Client: The target is an AAA+ superfamily protein from Indibacter alkaliphilus, possibly a single domain: MKIHFARGAVFENLILTEILKNELNQGQKPNVYYWRDNHQNVVDIIQEKNSKLIAYEIKSSETYHLDFLKGLKYIKKLAPDTTLKLIYAGELYQEREGIQIRNWKNLE

The starting nanobody is: QVQLVESGGGLVQPRGSLRLSCAASGFTWSLLPMSWYRQAPGKEREMVSTISSDSKYINYSDSVKGRFTISRDNAKNTVYLHMNSLKPEDTAVYYCNAPLPRNMPWGQGTQVTVSS

The predicted pose of the binder on its target:
Amino acid sequence: MKIHFARGAVFENLILTEILKNELNQGQKPNVYYWRDNHQNVVDIIQEKNSKLIAYEIKSSETYHLDFLKGLKYIKKLAPDTTLKLIYAGELYQEREGIQIRNWKNLE
Amino acid sequence: QVQLVESGGGLVQPRGSLRLSCAASGFTWSLLPMSWYRQAPGKEREMVSTISSDSKYINYSDSVKGRFTISRDNAKNTVYLHMNSLKPEDTAVYYCNAPLPRNMPWGQGTQVTVSS
Repeated sequence: MKIHFARGAVFENLILTEILKNELNQGQKPNVYYWRDNHQNVVDIIQEKNSKLIAYEIKSSETYHLDFLKGLKYIKKLAPDTTLKLIYAGELYQEREGIQIRNWKNLE
Repeated sequence: QVQLVESGGGLVQPRGSLRLSCAASGFTWSLLPMSWYRQAPGKEREMVSTISSDSKYINYSDSVKGRFTISRDNAKNTVYLHMNSLKPEDTAVYYCNAPLPRNMPWGQGTQVTVSS
């Protein structure tokens, strides 16, 4: 049975599909994991690649909000060598506080 | 295969000490934060302590702060819990796992029993 949730859950599946597609197009086996912690910090996807972690926080909003980085900042404290990406539906392409901000169509 | 194996539990008198070990394999565990949890009979599993991947951030629950010490040896993929000043309330099965990601499998745990 396929369960459809709010727009955010559909958007998360789209991003996951793009990550998996990019790995398969490069001939690589994906190591992708989902997680949420018990402190309301949400990081939607963790990927292991080349003995490093990439954490993706996914927001379906086209408008950037200052609180979008809370989960990634928590991860930065617990796993400081992790590459941190905020993926959303808006057009910012920049880095803030060591976190890469990206549009969902351009994860690099 | 991802695997976590806890050891070092046993029967100990109040105010005694134990050292628990967690052998982790099948993943690059050194990249992840690691936690110890415990579960007493009839109660929910609760987090006891967390250590960051680089050991620079450490947290303890209020019930064990000052008595327990978490550490890790990333070269051996091993996490430790040194338990001092043990109380009967510390009786539980102790587990290690990563608090992130949440889909990692659990080990069988190691029993700690503090008797009067």

Numbering sequentially along each chain, how does it sit?

Consultant: CDR1 lies against target Y33, E48, K52 and L53, and reaches L78. CDR2 covers target K77 to P80, with a backbone hydrogen bond to L78. CDR3 meets target Y33, W35, Y74 and I75. All structures and outcomes here are unverified model predictions, not measurements.

Client: Does T28W+L100N improve or worsen binding?

Consultant: Neither; predicted binding is about equal. W28 trades a hydrogen bond to target E48 for packing that includes Y33, I46 and L53. N100 leaves target Y74 and I75 but forms a backbone hydrogen bond to W35. Gains and losses may cancel, and the start remains the current lead.

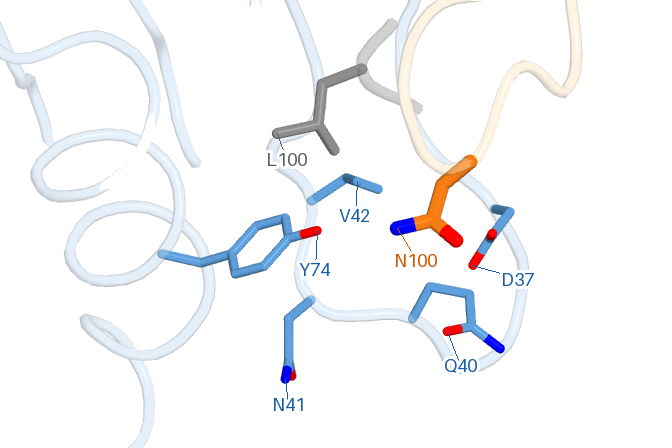
L100N near target D37, V42 and Y74, with the old side chain gray, the new one orange and target residues blue. Each close-up shows one of several predicted models, with close polar atoms joined by dashes; some don't hold up in repeat predictions, and the text doesn't count them.

Client: Is S53T+P101W+R102Y a downgrade?

Consultant: No, a predicted upgrade. In CDR2, T53 keeps the backbone bond to target L78 and adds A79. In CDR3, W101 retains only target Y33, while Y102 touches W35 and R36. Added packing may outweigh the lost bond from binder T28 to target E48. All three changes carry forward.

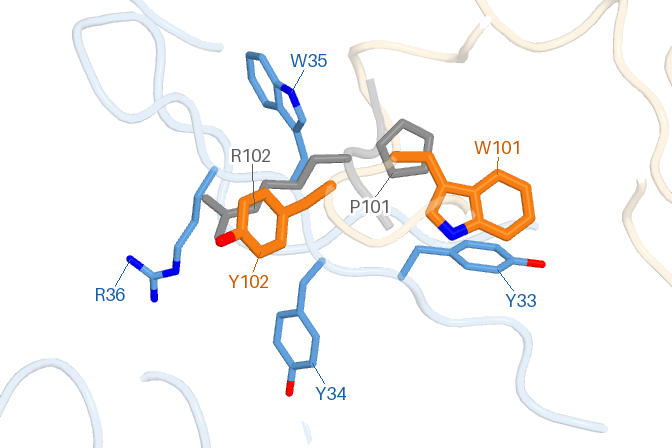
R102Y and P101W beside target Y33, W35 and R36.

Client: Is P33K+Y57F a stronger binder?

Consultant: No, it is predicted to be far weaker, with no reliable placement. Binder P33 and Y57 both rest on target L78 in the current lead. A charged lysine may suit that greasy spot poorly, though the lost tyrosine hydroxyl could also matter.

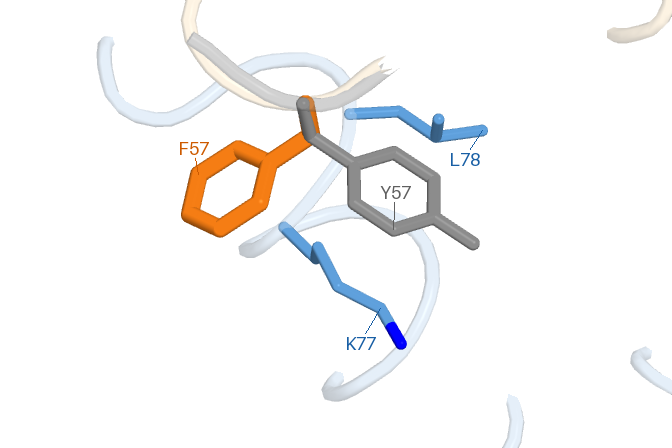
Y57F overlaid on the earlier pose, near target K77 and L78.

Client: Is F27Y+S52D stronger or weaker than the current lead?

Consultant: Much weaker in the model, which finds no convincing pose. The changes add a hydroxyl near target Y33 and E48, and a charge beside L78, where burial would probably be costly.

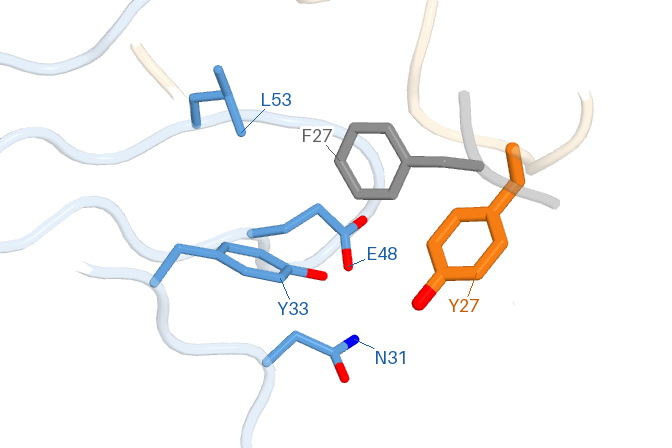
F27Y overlaid on the earlier pose, near target Y33 and E48.

Client: Does P33V+Y102K leave binding better or worse?

Consultant: Far worse, by prediction, and its position is uncertain. It gives up a rigid proline against target L78 and an aromatic ring against W35 and R36. Lysine might also be repelled by that arginine.

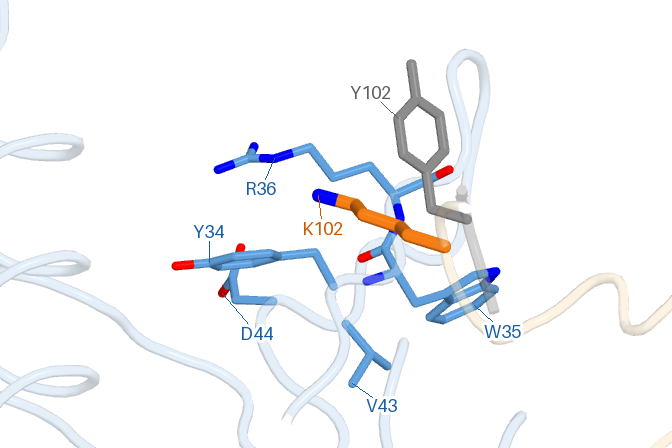
Y102K overlaid on the earlier pose, near target W35 and R36.

Client: Should L32E+T53G count as a downgrade?

Consultant: Yes, a large predicted one, without a dependable pose. Glutamate replaces a leucine touching target L53, near acidic E48, and glycine removes the side chain against A79. Either could undermine hydrophobic packing.

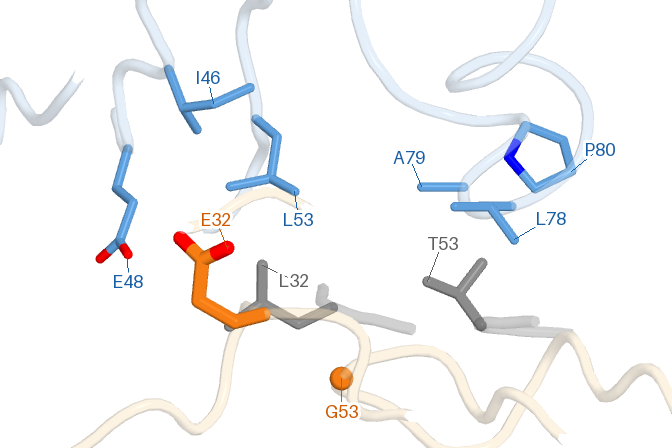
L32E and T53G near target E48, L53, L78 and A79.

Client: Does F27M+S52T bind more strongly?

Consultant: No, it is expected to bind far more weakly, and no clear pose emerges. Binder position 27 loses its ring against target Y33, and threonine may crowd L78.

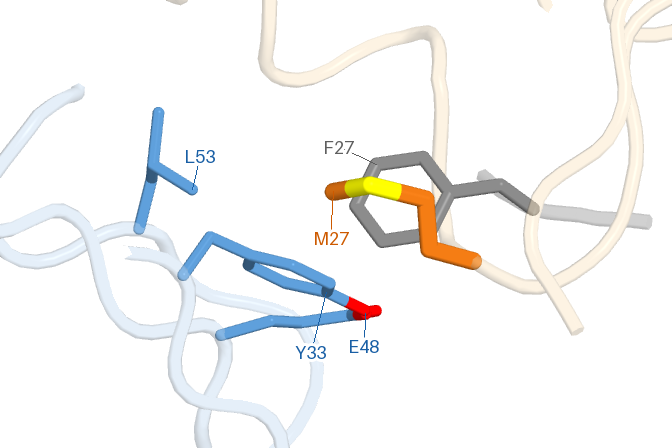
F27M near target Y33, E48 and L53.

Client: Is P33V+N103I stronger or weaker?

Consultant: Weaker, as modelled. V33 still touches target L78 and I103 gains Y33, but the binder shifts, losing P80 and R36. Valine at 33 therefore allows a pose, so it probably does not explain its earlier round alone.

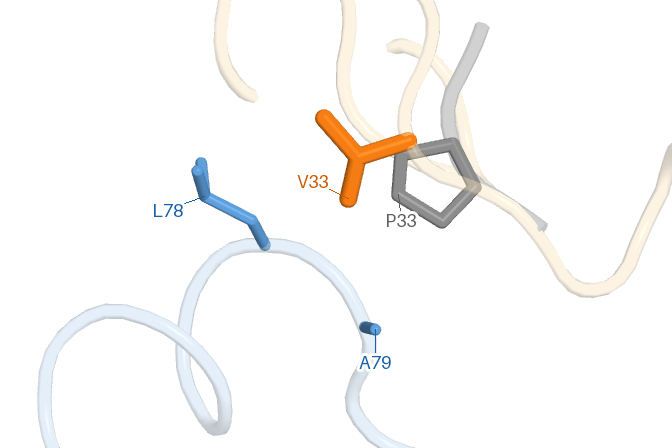
P33V beside target L78 and A79.

Client: Tell me whether F27H+T53M helps or hurts.

Consultant: It hurts predicted binding badly. M53 keeps the backbone bond and extends to target P80, but H27 has no stable contact where phenylalanine met Y33 and E48. That loss is the likelier cause, though it is not isolated.

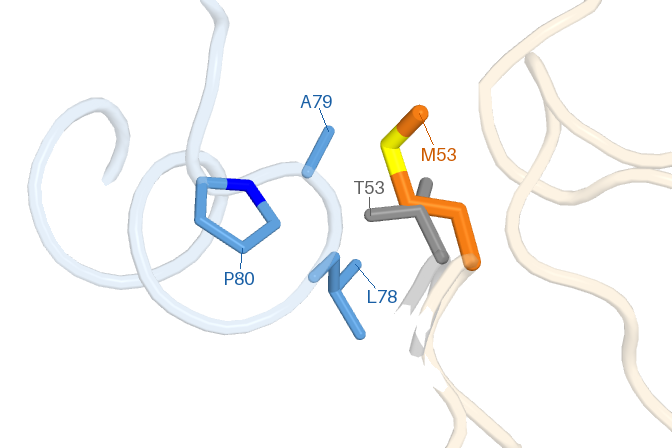
T53M beside target L78, A79 and P80.

Client: Is T53V+Y57S+Y102H a step down?

Consultant: Yes, a predicted step down. V53 preserves threonine's contacts, but S57 loses target L78 and only grazes K77. As the pose shifts, H102 exchanges target W35 and R36 for a backbone hydrogen bond to D44, perhaps too little to repay the lost packing.

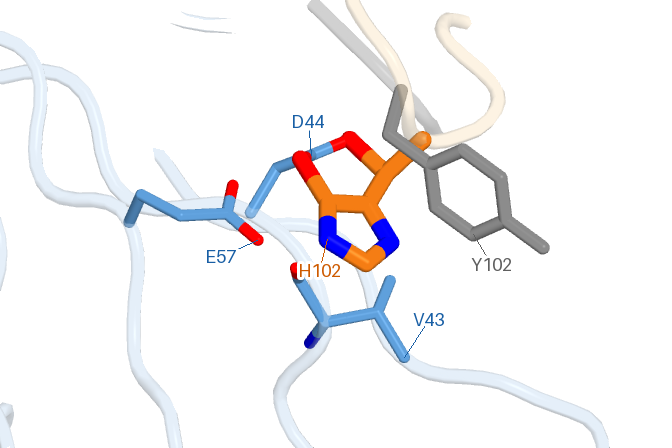
Y102H near target V43 and D44, with the old binder overlaid on the new pose.

Client: Is S52G+L100I a stronger binder?

Consultant: Yes, predicted stronger, and both changes join the current lead. G52 eases off target L78, while I100 keeps I75 and swaps W35 for I46. Binder P33 gains target A79, and T28 regains its bond to E48. Less bulk at 52 and a branched hydrophobe at 100 may seat the loops better.

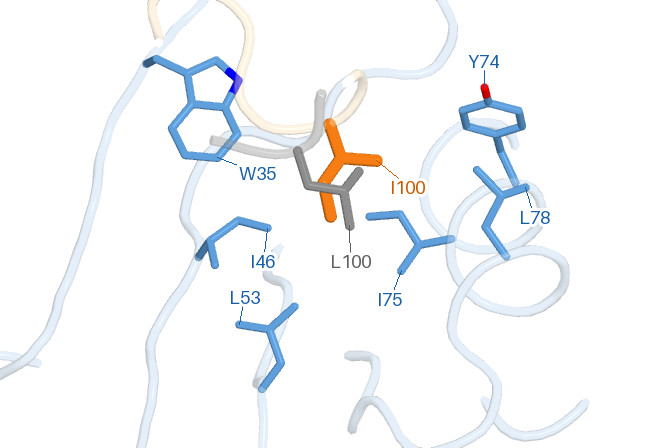
L100I among target W35, I46 and I75.

Client: Is L32Y+G52M+Y57F stronger or weaker?

Consultant: Far weaker by prediction, with no trustworthy pose. Methionine may crowd target L78, which glycine only brushes. The new ring near target L53 and the missing hydroxyl near K77 cannot be judged separately.

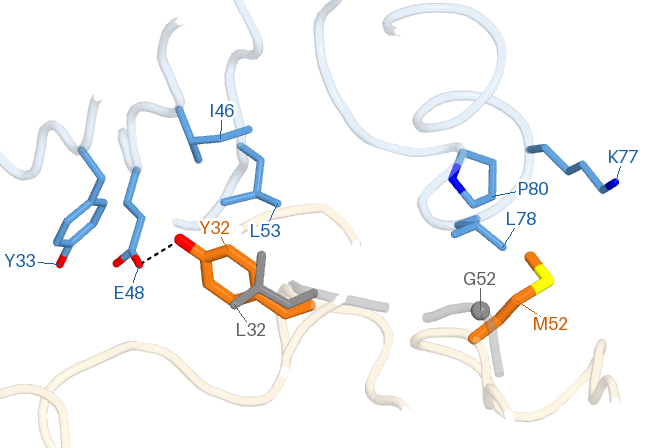
L32Y and G52M near target I46, L53 and L78.

Client: Does D54Y+Y102N leave binding better or worse?

Consultant: Worse, in the model. Y54 keeps target P80 and adds a hydrogen bond to D81. However, N102 merely skims target Q40 and N41, whereas tyrosine in the current lead rests on W35 and V42. The lost ring may cost more than the bond supplies.

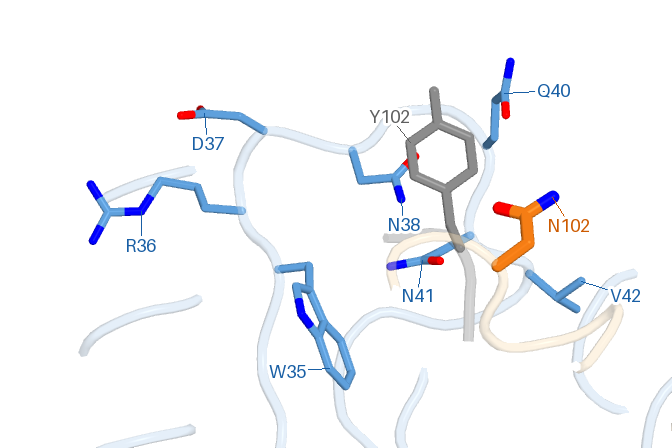
Y102N near target W35, Q40, N41 and V42.

Client: Is L31V+G52D+Y102H a downgrade?

Consultant: Yes, a severe predicted downgrade, with no settled placement. Valine shortens a side chain spanning target E48 and S51 to L53, aspartate again puts charge near L78, and histidine replaces the tyrosine on W35. Any could contribute.

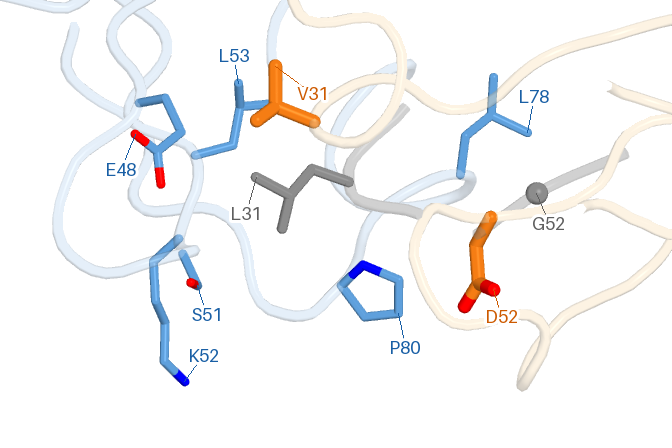
L31V and G52D near target E48, K52, L53 and L78.

Client: Is L31F+Y57A+P99A stronger?

Consultant: No, computed to be much weaker. F31 keeps target S51 and L53 but loses E48 and K52. A57 still meets target K77 and L78 with less surface, and A99, like proline, hardly reaches V42. Binder Y102 also leaves target W35. Thinner packing and a looser CDR3 may share responsibility.

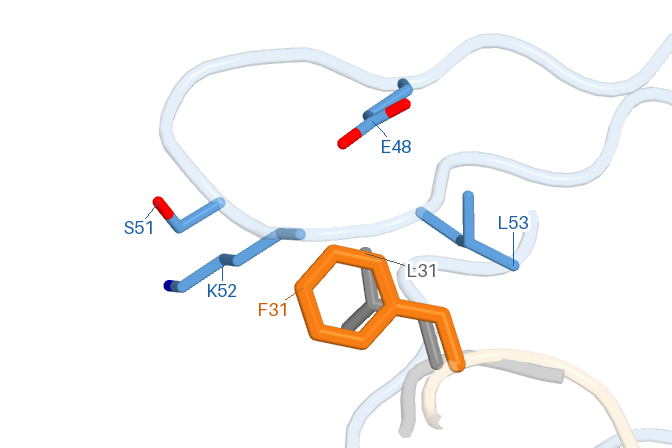
L31F beside target E48, S51, K52 and L53.

Client: Is T28S+L32W stronger or weaker?

Consultant: Stronger, by prediction, and both carry forward. S28 keeps the hydrogen bond to target E48. Where leucine only brushes target L53, W32 lies across Y34, I46 and L53. Covering that hydrophobic strand surface plausibly outweighs lost contacts with target Y33, A79 and P80.

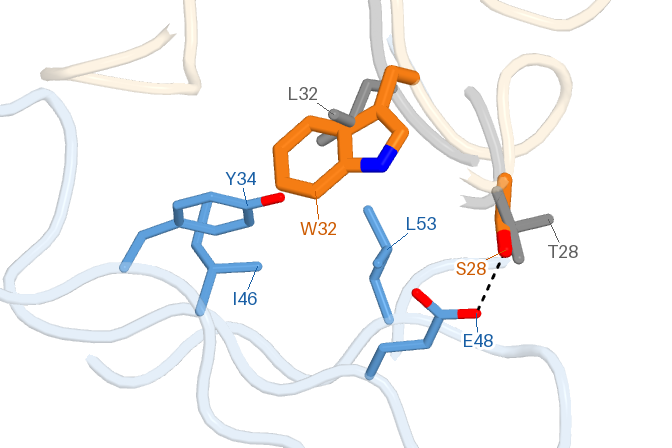
L32W and T28S against target Y34, I46, E48 and L53.

Client: Does G52S+W101P improve or worsen binding?

Consultant: Predicted binding worsens. Both restore starting residues: S52 touches target L78 again, and P101 meets W35 and V43 instead of tryptophan's partner, Y34. Binder I100 also loses target V42. Weaker CDR3 packing may be responsible, so the current lead stays.

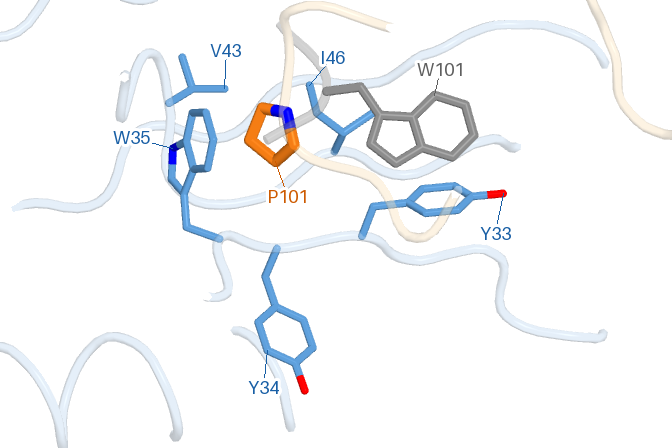
W101P near target Y34, W35 and V43.

Client: Which design is best overall?

Consultant: The one carrying T28S+L32W+S52G+S53T+L100I+P101W+R102Y: QVQLVESGGGLVQPRGSLRLSCAASGFSWSLWPMSWYRQAPGKEREMVSTIGTDSKYINYSDSVKGRFTISRDNAKNTVYLHMNSLKPEDTAVYYCNAPIWYNMPWGQGTQVTVSS

It is predicted to bind far better than the start, with moderate confidence in its interface.

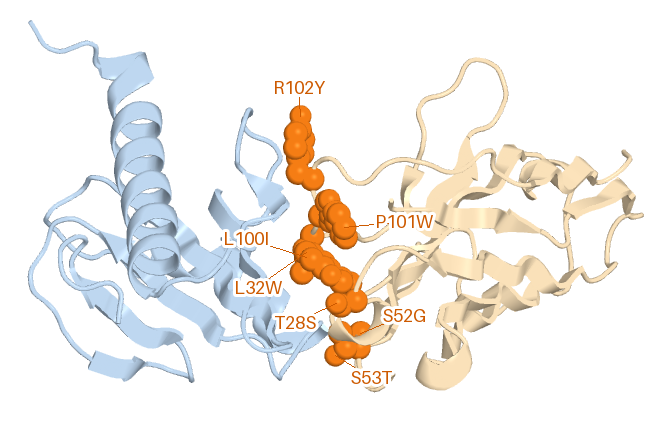
The final complex, with the target pale blue, the binder pale orange and side chains differing from the start as orange spheres.

Client: What does this target want from a binder?

Consultant: The predictions favor hydrophobic coverage of its strands and neighboring helix, with a few hydrogen bonds. In CDR1, that means a small hydroxyl at 28 for target E48, leucine at 31 against S51 to L53, tryptophan at 32 over Y34, I46 and L53, and proline at 33 on L78.

In CDR2, they favor glycine at 52, threonine at 53 with its backbone bonded to target L78, and tyrosine at 57 over K77 and L78. In CDR3, they favor isoleucine at 100 against target V42, I46 and I75, and tryptophan at 101 on Y34.

They argue against charge at binder 32, 33 or 52, bulk at 52, and replacing F27 or Y102, although those two are not among the final design's main contacts. Every round combines changes, so each single-position preference remains an inference.